The target is an NR LBD domain-containing protein from Caenorhabditis.

Target sequence: MFAIPAPPVRKQLKPVISKEEYVGMKRKLRSFNNFKRHPRASRPELKVFLMAVELLYSTTDKFRQMPATQNNMDHIRGLIAKSNEFEDILIRVVLRGEKLDDVLKKNYPK

Starting nanobody, numbered sequentially rather than by an antibody scheme: QVQLQESGGGLVQPGGSLRLSCAASGRTFSDFSMGWFRQAPGKGREFVASINSNGRLTDYTDSVKGRFTISRDNAKNTMYLQMNNLKPEDTATYYCARRGPLGSLDVLEEYDHWGQGTQVTVSS

The predicted pose of the binder on its target:
Amino acid sequence: MFAIPAPPVRKQLKPVISKEEYVGMKRKLRSFNNFKRHPRASRPELKVFLMAVELLYSTTDKFRQMPATQNNMDHIRGLIAKSNEFEDILIRVVLRGEKLDDVLKKNYPK
Amino acid sequence: QVQLQESGGGLVQPGGSLRLSCAASGRTFSDFSMGWFRQAPGKGREFVASINSNGRLTDYTDSVKGRFTISRDNAKNTMYLQMNNLKPEDTATYYCARRGPLGSLDVLEEYDHWGQGTQVTVSS
């Protein structure tokens, strides 16, 4: 047995989101809950978009506990990207009254 | 950790054109919607245009529709504002901004990172 290699220098892995980011996400959760109360937000065809945004918010407390490994960073980035994509659609349909089919045709051309 | 830097402002005659650029640092530019805002002296900052992450959903304030075009090149981490038929009322400091990942219904609160601004002056 040769010398035991020094353990890798572990940066104490910080949570995948900072305390400041966590506070910001909780603040914005209230805005999203108000957004969901809009009459046009209750339409069943919007459910998949609302659920994707909700997934990001519902994991905020968990993100505060998750270490910033590459897998965890990739996971949260994917949720953020999908949430941003769907928020753009939701704002146009719910707040501006655009038709969902028209917004989807623009954002996802065949 | 994102930094935004505008460029392309300047002095131009009425009816002229300018193209503003907004260079973004960081690897996540393509994940976010972006916007242009402007602020004339003595006025509040106002929305000019926005573009979603893939560039397909755009919006404009009424006073610039048909004259300004927002675009982005995600490979270059850059957003653009092509400004045509410029008028004296377009004179302002123009700011680029990134929309935050947890959207807000307040337009100014939606944007969590801002550039330092570039001056556009439209004068004879």
């Amino acid at each position: 047995m040769f010398a035991i290699p020094a353990p890798p220098v572990r940066k104490q892995l910080k949570p995948v989101i900072s305390k400041e980011e966590y506070v910001g996400m909780k603040r914005k959760l209230r805005s999203f809950n108000n957004f969901k109360r809009h009459p046009r937000a209750s339409r069943p065809e919007l459910k998949v978009f609302l659920m994707a945004v909700e997934l990001l918010y519902s994991t905020t407390d968990k993100f505060r506990q998750m270490p910033a490994t590459q897998n965890n960073m990739d996971h949260i980035r994917g949720l953020i990207a999908k949430s941003n994509e769907f928020e753009d659609i939701l704002i146009r349909v719910v707040l501006r009254g655009e038709k969902l089919d028209d917004v989807l045709k623009k954002n996802y051309p065949k | 950790q994102v930094q935004l830097q505008e460029s392309g402002g300047g002095l131009v005659q009425p009816g002229g054109s300018l193209r503003l650029s907004c260079a973004a640092s960081g690897r996540t530019f393509s994940d976010f919607s972006m916007g242009w805002f402007r602020q004339a002296p003595g006025k509040g900052r106002e929305f000019v245009a926005s573009i979603n992450s893939n560039g397909r959903l755009t919006d404009y304030t009424d006073s610039v529709k048909g004259r300004f075009t927002i675009s982005r090149d995600n490979a270059k981490n850059t957003m653009y504002l092509q400004m045509n038929n410029l008028k004296p009322e377009d004179t302002a400091t123009y700011y680029c901004a990134r929309r935050g990942p947890l959207g807000s219904l307040d337009v100014l609160e939606e944007y969590d990172h801002w550039g330092q601004g570039t001056q556009v002056t439209v004068s004879s």

All structures and binding outcomes here are computed predictions, with no measured affinities behind them.

## Mutant 1: positions 30 and 104

S30A+S104T on the target is a probable wash. The binder's Ser30 (CDR1) and Ser104 (CDR3) only graze target Arg77 and Ser31, respectively, and neither replacement holds a steady contact. There seems little to lose here, and the parent sequence stays.

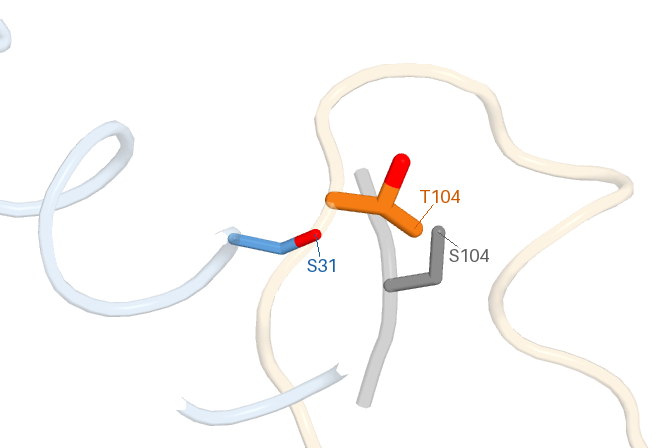
S104T near target Ser31, with the old side chain gray, the new one orange and target residues blue. Dashes in these pictures mark polar contacts in a single prediction; a bond that most other predictions lack is treated as absent in the text.

## Mutant 2: positions 57 and 59

With L57E+D59E, the nanobody is predicted to bind far more loosely than the parent sequence. In CDR2, Leu57 rests against target Arg92, Val103, Lys106 and Asn107, while Asp59 forms a salt bridge with Arg96. The mutant cannot be placed reliably on the target, so its contacts are unknown. Charging a packed position may be costly, but the two substitutions cannot be separated.

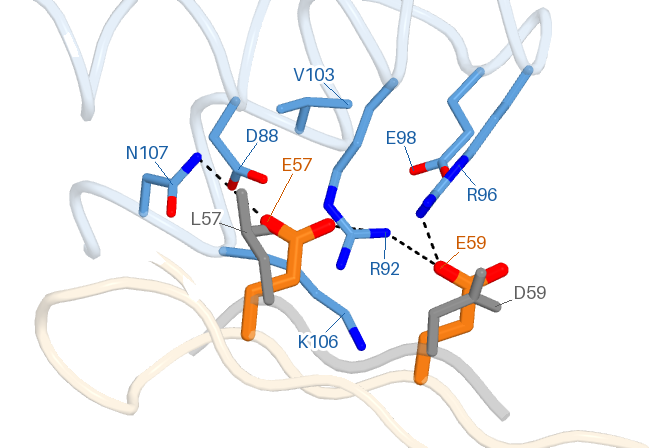
L57E+D59E with target Arg92, Arg96, Val103, Lys106 and Asn107.

## Mutant 3: positions 32 and 103

F32R+G103L leaves the nanobody a weaker binder in the prediction. In CDR1, Phe32 lies against target Ile80 and Asn84; arginine hydrogen-bonds to Asn84 but leaves Ile80. In CDR3, Leu103 trades glycine's backbone hydrogen bond to target Glu87 for packing against target Phe32, Phe35, Glu87 and Ile91. Binder Arg99 gains a salt bridge to Glu87, but Asp31 loses its own to target Arg77. The CDR1 losses may outweigh the gains.

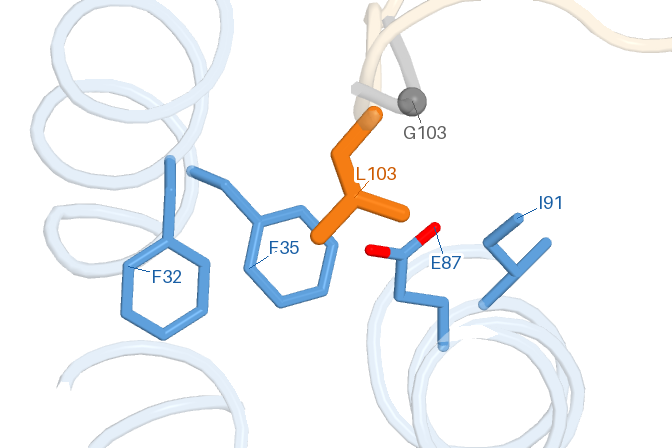
G103L with target Phe32, Phe35, Glu87 and Ile91, the old binder laid onto the new pose.

## Mutant 4: positions 56 and 57

R56T+L57Y, placed in the parent sequence, shifts predicted binding sharply for the worse. Binder Arg56 normally lies along target Asn107 and Pro109, beside the patch that Leu57 covers. No dependable pose emerges for the mutant. Threonine may be too short or tyrosine too bulky, or both.

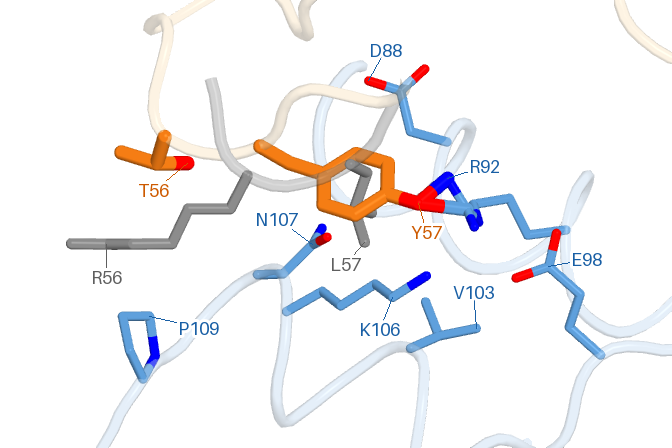
R56T+L57Y with target Arg92, Val103, Lys106, Asn107 and Pro109.

## Mutant 5: position 58

T58D is likely to make no difference on the target. This CDR2 residue hydrogen-bonds to target Arg92 through its backbone, which aspartate does as well as threonine. The added charge finds no salt bridge, and the substitution is not kept.

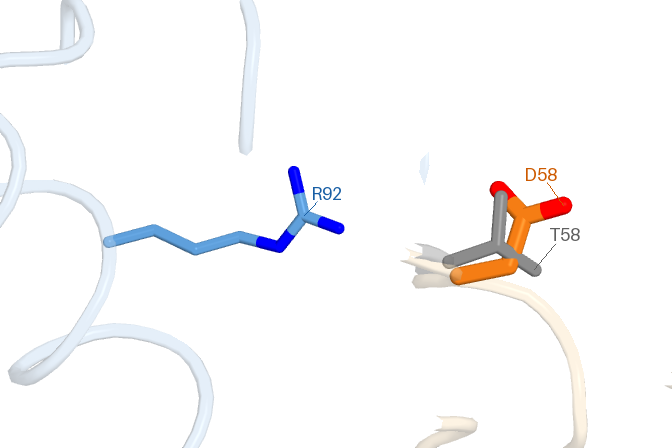
T58D beside target Arg92.

## Mutant 6: position 33

The S33K mutant is predicted to bind about as tightly as the parent sequence. In CDR1, serine's hydrogen bond to target Asp88 becomes a lysine salt bridge, but binder Arg99 loses its bridge to that same aspartate. Nearby gains and losses include Asp59 pairing with target Arg92 while nearing the like-charged Glu98. Lysine seems to replace an interaction rather than add one, and serine stays.

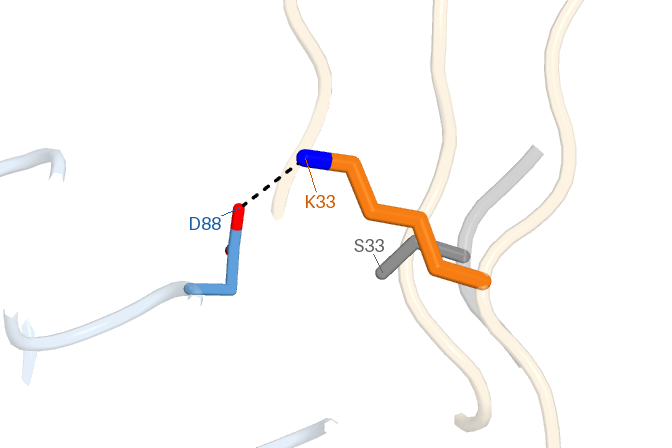
S33K beside target Asp88.

## Mutant 7: position 57

L57V leaves a binder that is expected to be much weaker, with no reliable pose. Valine is hydrophobic too, but shorter and branched nearer the backbone. It presumably cannot span target Val103 and the aliphatic stems of Arg92 and Lys106 as leucine does. This single substitution suggests that the patch selects for shape as well as hydrophobicity.

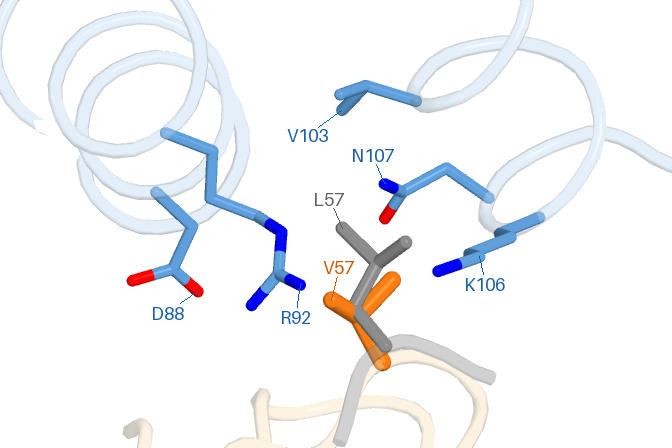
L57V with target Arg92, Val103, Lys106 and Asn107.

## Mutant 8: positions 99 and 104

R99K+S104R leaves predicted binding where it was. In CDR3, Lys99 gives up arginine's salt bridge to target Asp88 and only brushes Glu87, while Arg104 reaches target Leu95. Binder Phe32 also slips off Asn84. The new packing may offset the losses, and neither substitution is retained.

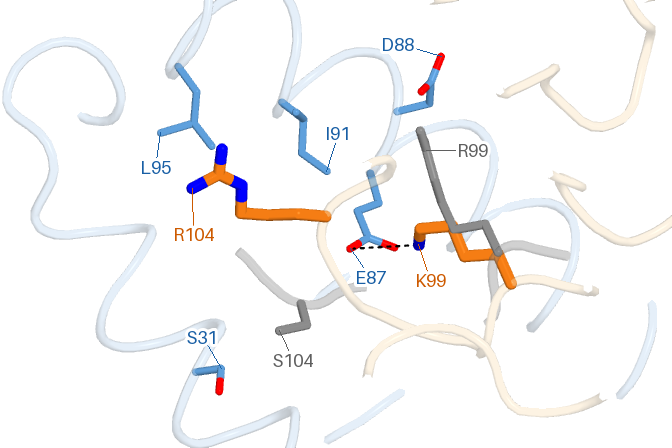
R99K+S104R with target Ser31, Glu87, Asp88 and Leu95.

## Mutant 9: positions 28 and 100

T28V+G100Y on the target is a probable impairment. In CDR1, Val28 leans on target Arg77 as threonine does. In CDR3, Tyr100 turns glycine's marginal contacts into packing against target Met25 and Lys28, with a backbone hydrogen bond to the latter. Binder Arg27, however, loses its backbone bond to Arg77. These contacts do not clearly explain the decline, though losing a flexible glycine could strain the loop.

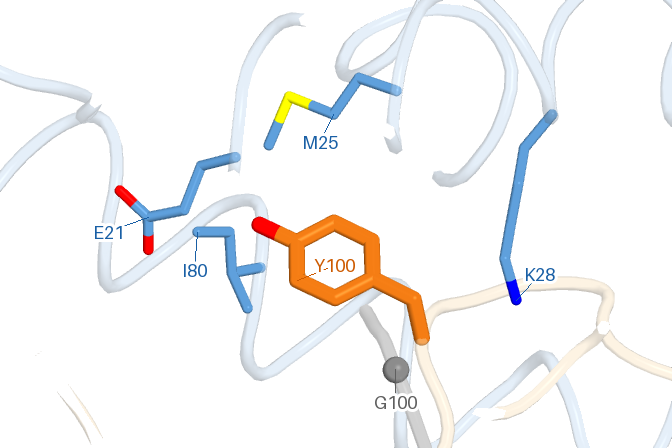
G100Y with target Glu21, Met25, Lys28 and Ile80.

## Mutant 10: position 103

Evaluated alone, G103L gives predicted binding equal to that of the parent sequence. Leucine again settles against target Phe32, Phe35, Glu87 and Ile91, apparently just repaying the lost backbone bond to Glu87. The decline in mutant 3 therefore probably involves F32R, alone or in combination. Glycine is retained.

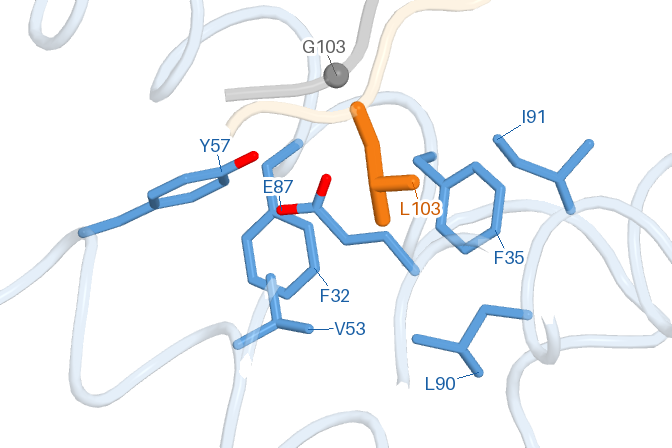
G103L with target Phe32, Phe35, Glu87 and Ile91.

## Mutant 11: positions 54 and 57

N54L+L57E makes for a weaker predicted binder. In CDR2, Leu54 exchanges asparagine's hydrogen bonds to target Asn107 for packing against Glu85, Asn107 and Tyr108. Glu57 forms salt bridges with target Arg92 and Lys106 and bonds to Asn107, but leaves Val103 and sits near the like-charged Glu98. Binder Ser33 and Thr58 lose their hydrogen bonds too. The new charge pairs seem insufficient to replace the original fit.

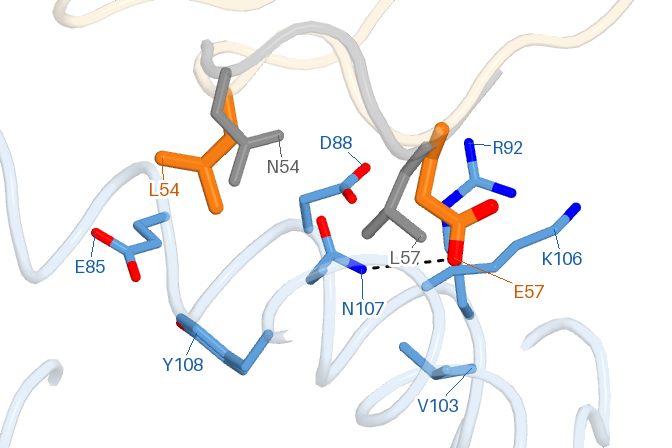
N54L+L57E with target Glu85, Arg92, Val103, Lys106, Asn107 and Tyr108.

## Mutant 12: position 58

T58I, placed in the parent sequence, leaves computed binding essentially unchanged and is not adopted. The backbone bond to target Arg92 persists, and binder Leu57 adds a contact with Asp88. Polar, acidic and hydrophobic residues all serve at position 58, as befits a main-chain interaction.

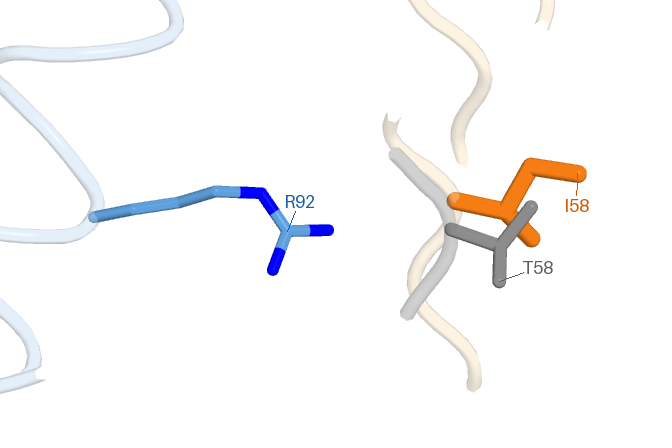
T58I beside target Arg92.

## Mutant 13: position 33

S33H is a likely setback on the target. Histidine makes only glancing contact with target Asp88, and binder Asp31 stops packing against Arg77. Size alone is an unlikely cause, since lysine is tolerated; the rigid ring probably cannot direct a hydrogen bond toward the carboxylate.

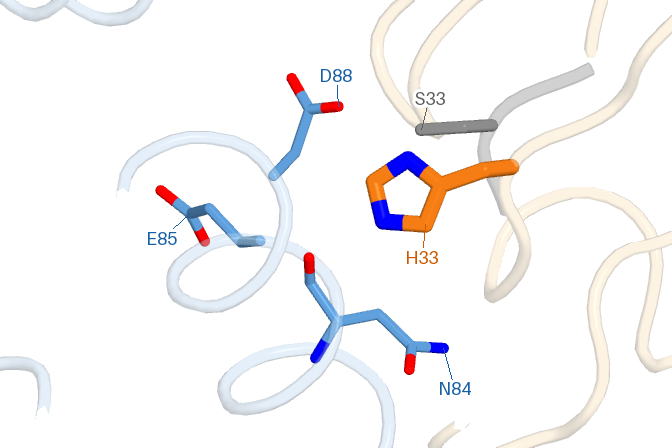
S33H with target Asn84, Glu85 and Asp88.

## Mutant 14: position 103

G103D gives a nanobody predicted to bind more loosely than the parent sequence. Aspartate hydrogen-bonds to target Ser31 in place of glycine's backbone bond to Glu87. The pose shifts, and binder Asp31 and Phe32 lose their packing on target Arg77, Ile80 and Asn84. A carboxylate plausibly suits neither acidic Glu87 nor the hydrophobic surface that accepts leucine.

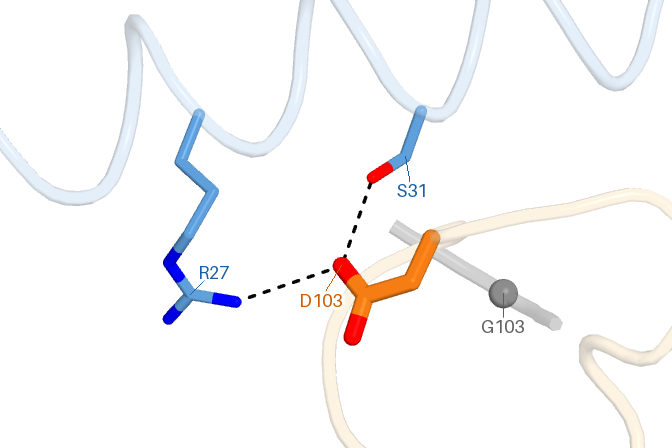
G103D with target Arg27 and Ser31, the old binder laid onto the new pose.

## Mutant 15: position 101

P101M leaves the nanobody a stronger predicted binder and enters the parent sequence. In CDR3, proline only skims target Leu56, Ser83, Asn84 and Glu87, and methionine is similarly light on Lys28 and Glu87. Binder Arg99, however, now packs against target Ile91. Direct contacts explain little; removing proline's backbone constraint may let the loop settle better.

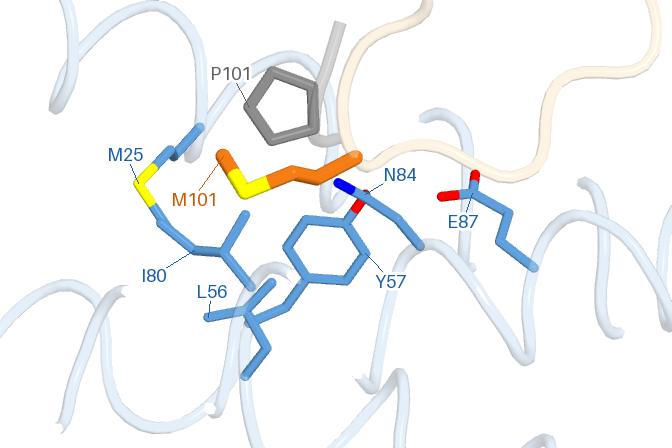
P101M with target Met25, Leu56, Asn84 and Glu87.

## Mutant 16: positions 32 and 103

F32Y+G103L, placed in the new parent sequence, strongly disfavors predicted binding. Binder Tyr32 contacts target Ile80, whereas phenylalanine in this parent contacts Asn84. Glycine is now only loosely engaged, and Leu103 occupies its familiar hydrophobic patch, adding a backbone bond to target Tyr57. Binder Arg99 loses Ile91. The contacts hardly account for so large a drop, but a leucine tolerated alongside Pro101 may not suit the Met101 loop.

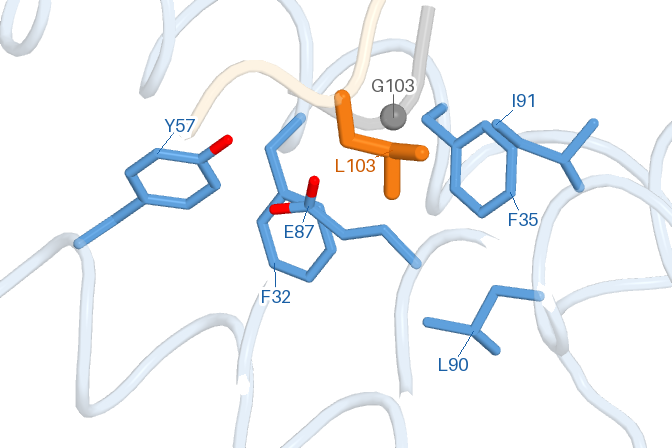
G103L with target Phe32, Phe35, Tyr57, Glu87 and Ile91.

## Mutant 17: positions 32 and 99

F32H+R99Q on the target is a probable severe impairment. Binder His32 scarcely reaches target Asn84, and neutral Gln99 keeps neither the Asp88 salt bridge nor the Ile91 packing. Binder Arg27 and Asp31 also release target Arg77. Weakening CDR1 and CDR3 together is a plausible cause, though the share of each is unknown.

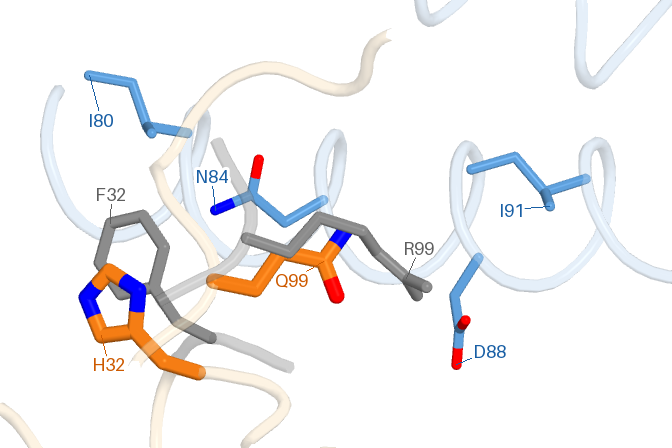
F32H+R99Q with target Ile80, Asn84, Asp88 and Ile91.

## Mutant 18: positions 32 and 110

With F32Y+E110M, the nanobody is predicted to bind more tightly, and both substitutions join the parent sequence. Binder Tyr32 covers target Ile80 as well as Asn84. In CDR3, Met110 packs against target Ile91 as glutamate does, but offers a nonpolar partner and removes a negative charge from a region bordered by target Glu87 and Asp88. Either substitution could supply the gain. Tyrosine's acceptance here suggests that the drop in mutant 16 involves Leu103.

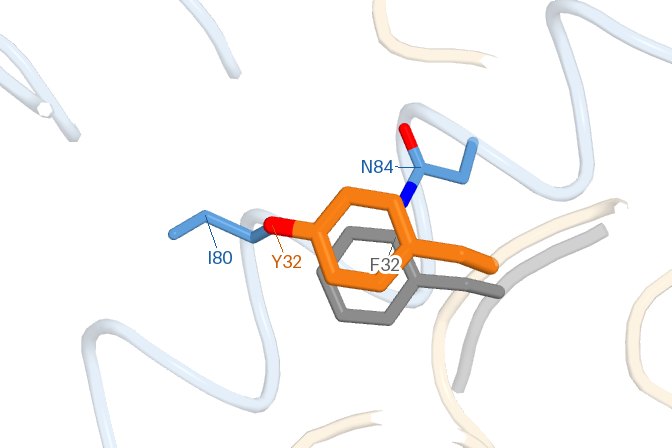
F32Y with target Ile80 and Asn84.

## Mutant 19: positions 27 and 33

R27K+S33P leaves a far weaker binder in the prediction. In CDR1, Lys27 lacks arginine's backbone bond to target Arg77, and Pro33 touches Asn84 but cannot donate serine's hydrogen bond to Asp88. Binder Tyr32, Arg99 and Met101 lose packing on target Asn84, Ile91 and Arg27, respectively, although Met101 picks up Met25. Proline may distort the loop, but its effect is not isolated.

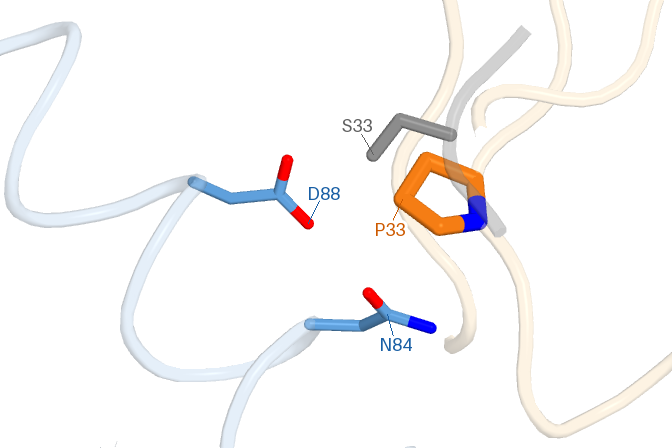
S33P with target Asn84 and Asp88.

## What the predictions favor

The best design carries F32Y+P101M+E110M. It has a confidently modelled interface and is predicted to bind far better than the starting nanobody.

Final sequence: QVQLQESGGGLVQPGGSLRLSCAASGRTFSDYSMGWFRQAPGKGREFVASINSNGRLTDYTDSVKGRFTISRDNAKNTMYLQMNNLKPEDTATYYCARRGMLGSLDVLEMYDHWGQGTQVTVSS

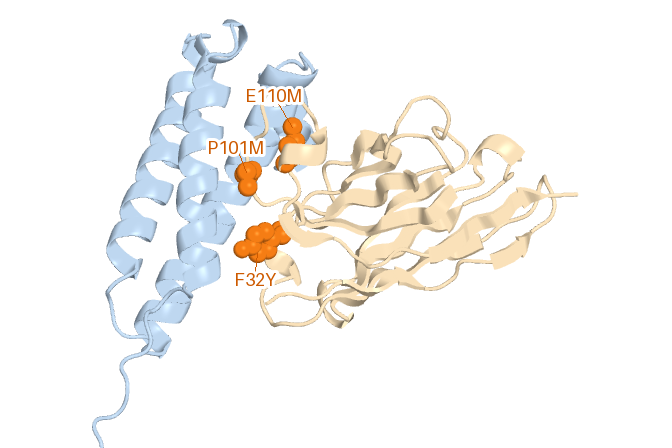
The final complex, with the target pale blue, the binder pale orange and side chains that differ from the start as orange spheres.

In CDR1, the predictions favor Asp31 paired with target Arg77, phenylalanine or tyrosine at position 32 against Ile80 and Asn84, and a hydrogen-bond donor at 33 that can reach Asp88. Serine or lysine serves there, whereas mutants with histidine or proline fare worse.

In CDR2, they favor leucine at 57 against target Arg92, Val103, Lys106 and Asn107; every mutant that replaces it declines. Binder Asn52, Asn54 and Arg56 bond to Asn107, and Asp59 pairs with Arg96.

In CDR3, they favor Arg99 bridging target Glu87 and Asp88, with nonpolar side chains around it. Met101 ends up against target Arg27, Lys28 and Ser31, and Met110 against Ile91. Leu102 covers target Phe32, Phe35, Glu87 and Ile91, the same patch that Leu103 takes, so the two leucines may compete. Position 103 is best left as glycine, avoiding aspartate and, alongside Met101, leucine. Binder positions 30, 58 and 104 tolerate the substitutions tried, while extra contacts that come at the cost of existing ones bring no predicted gain.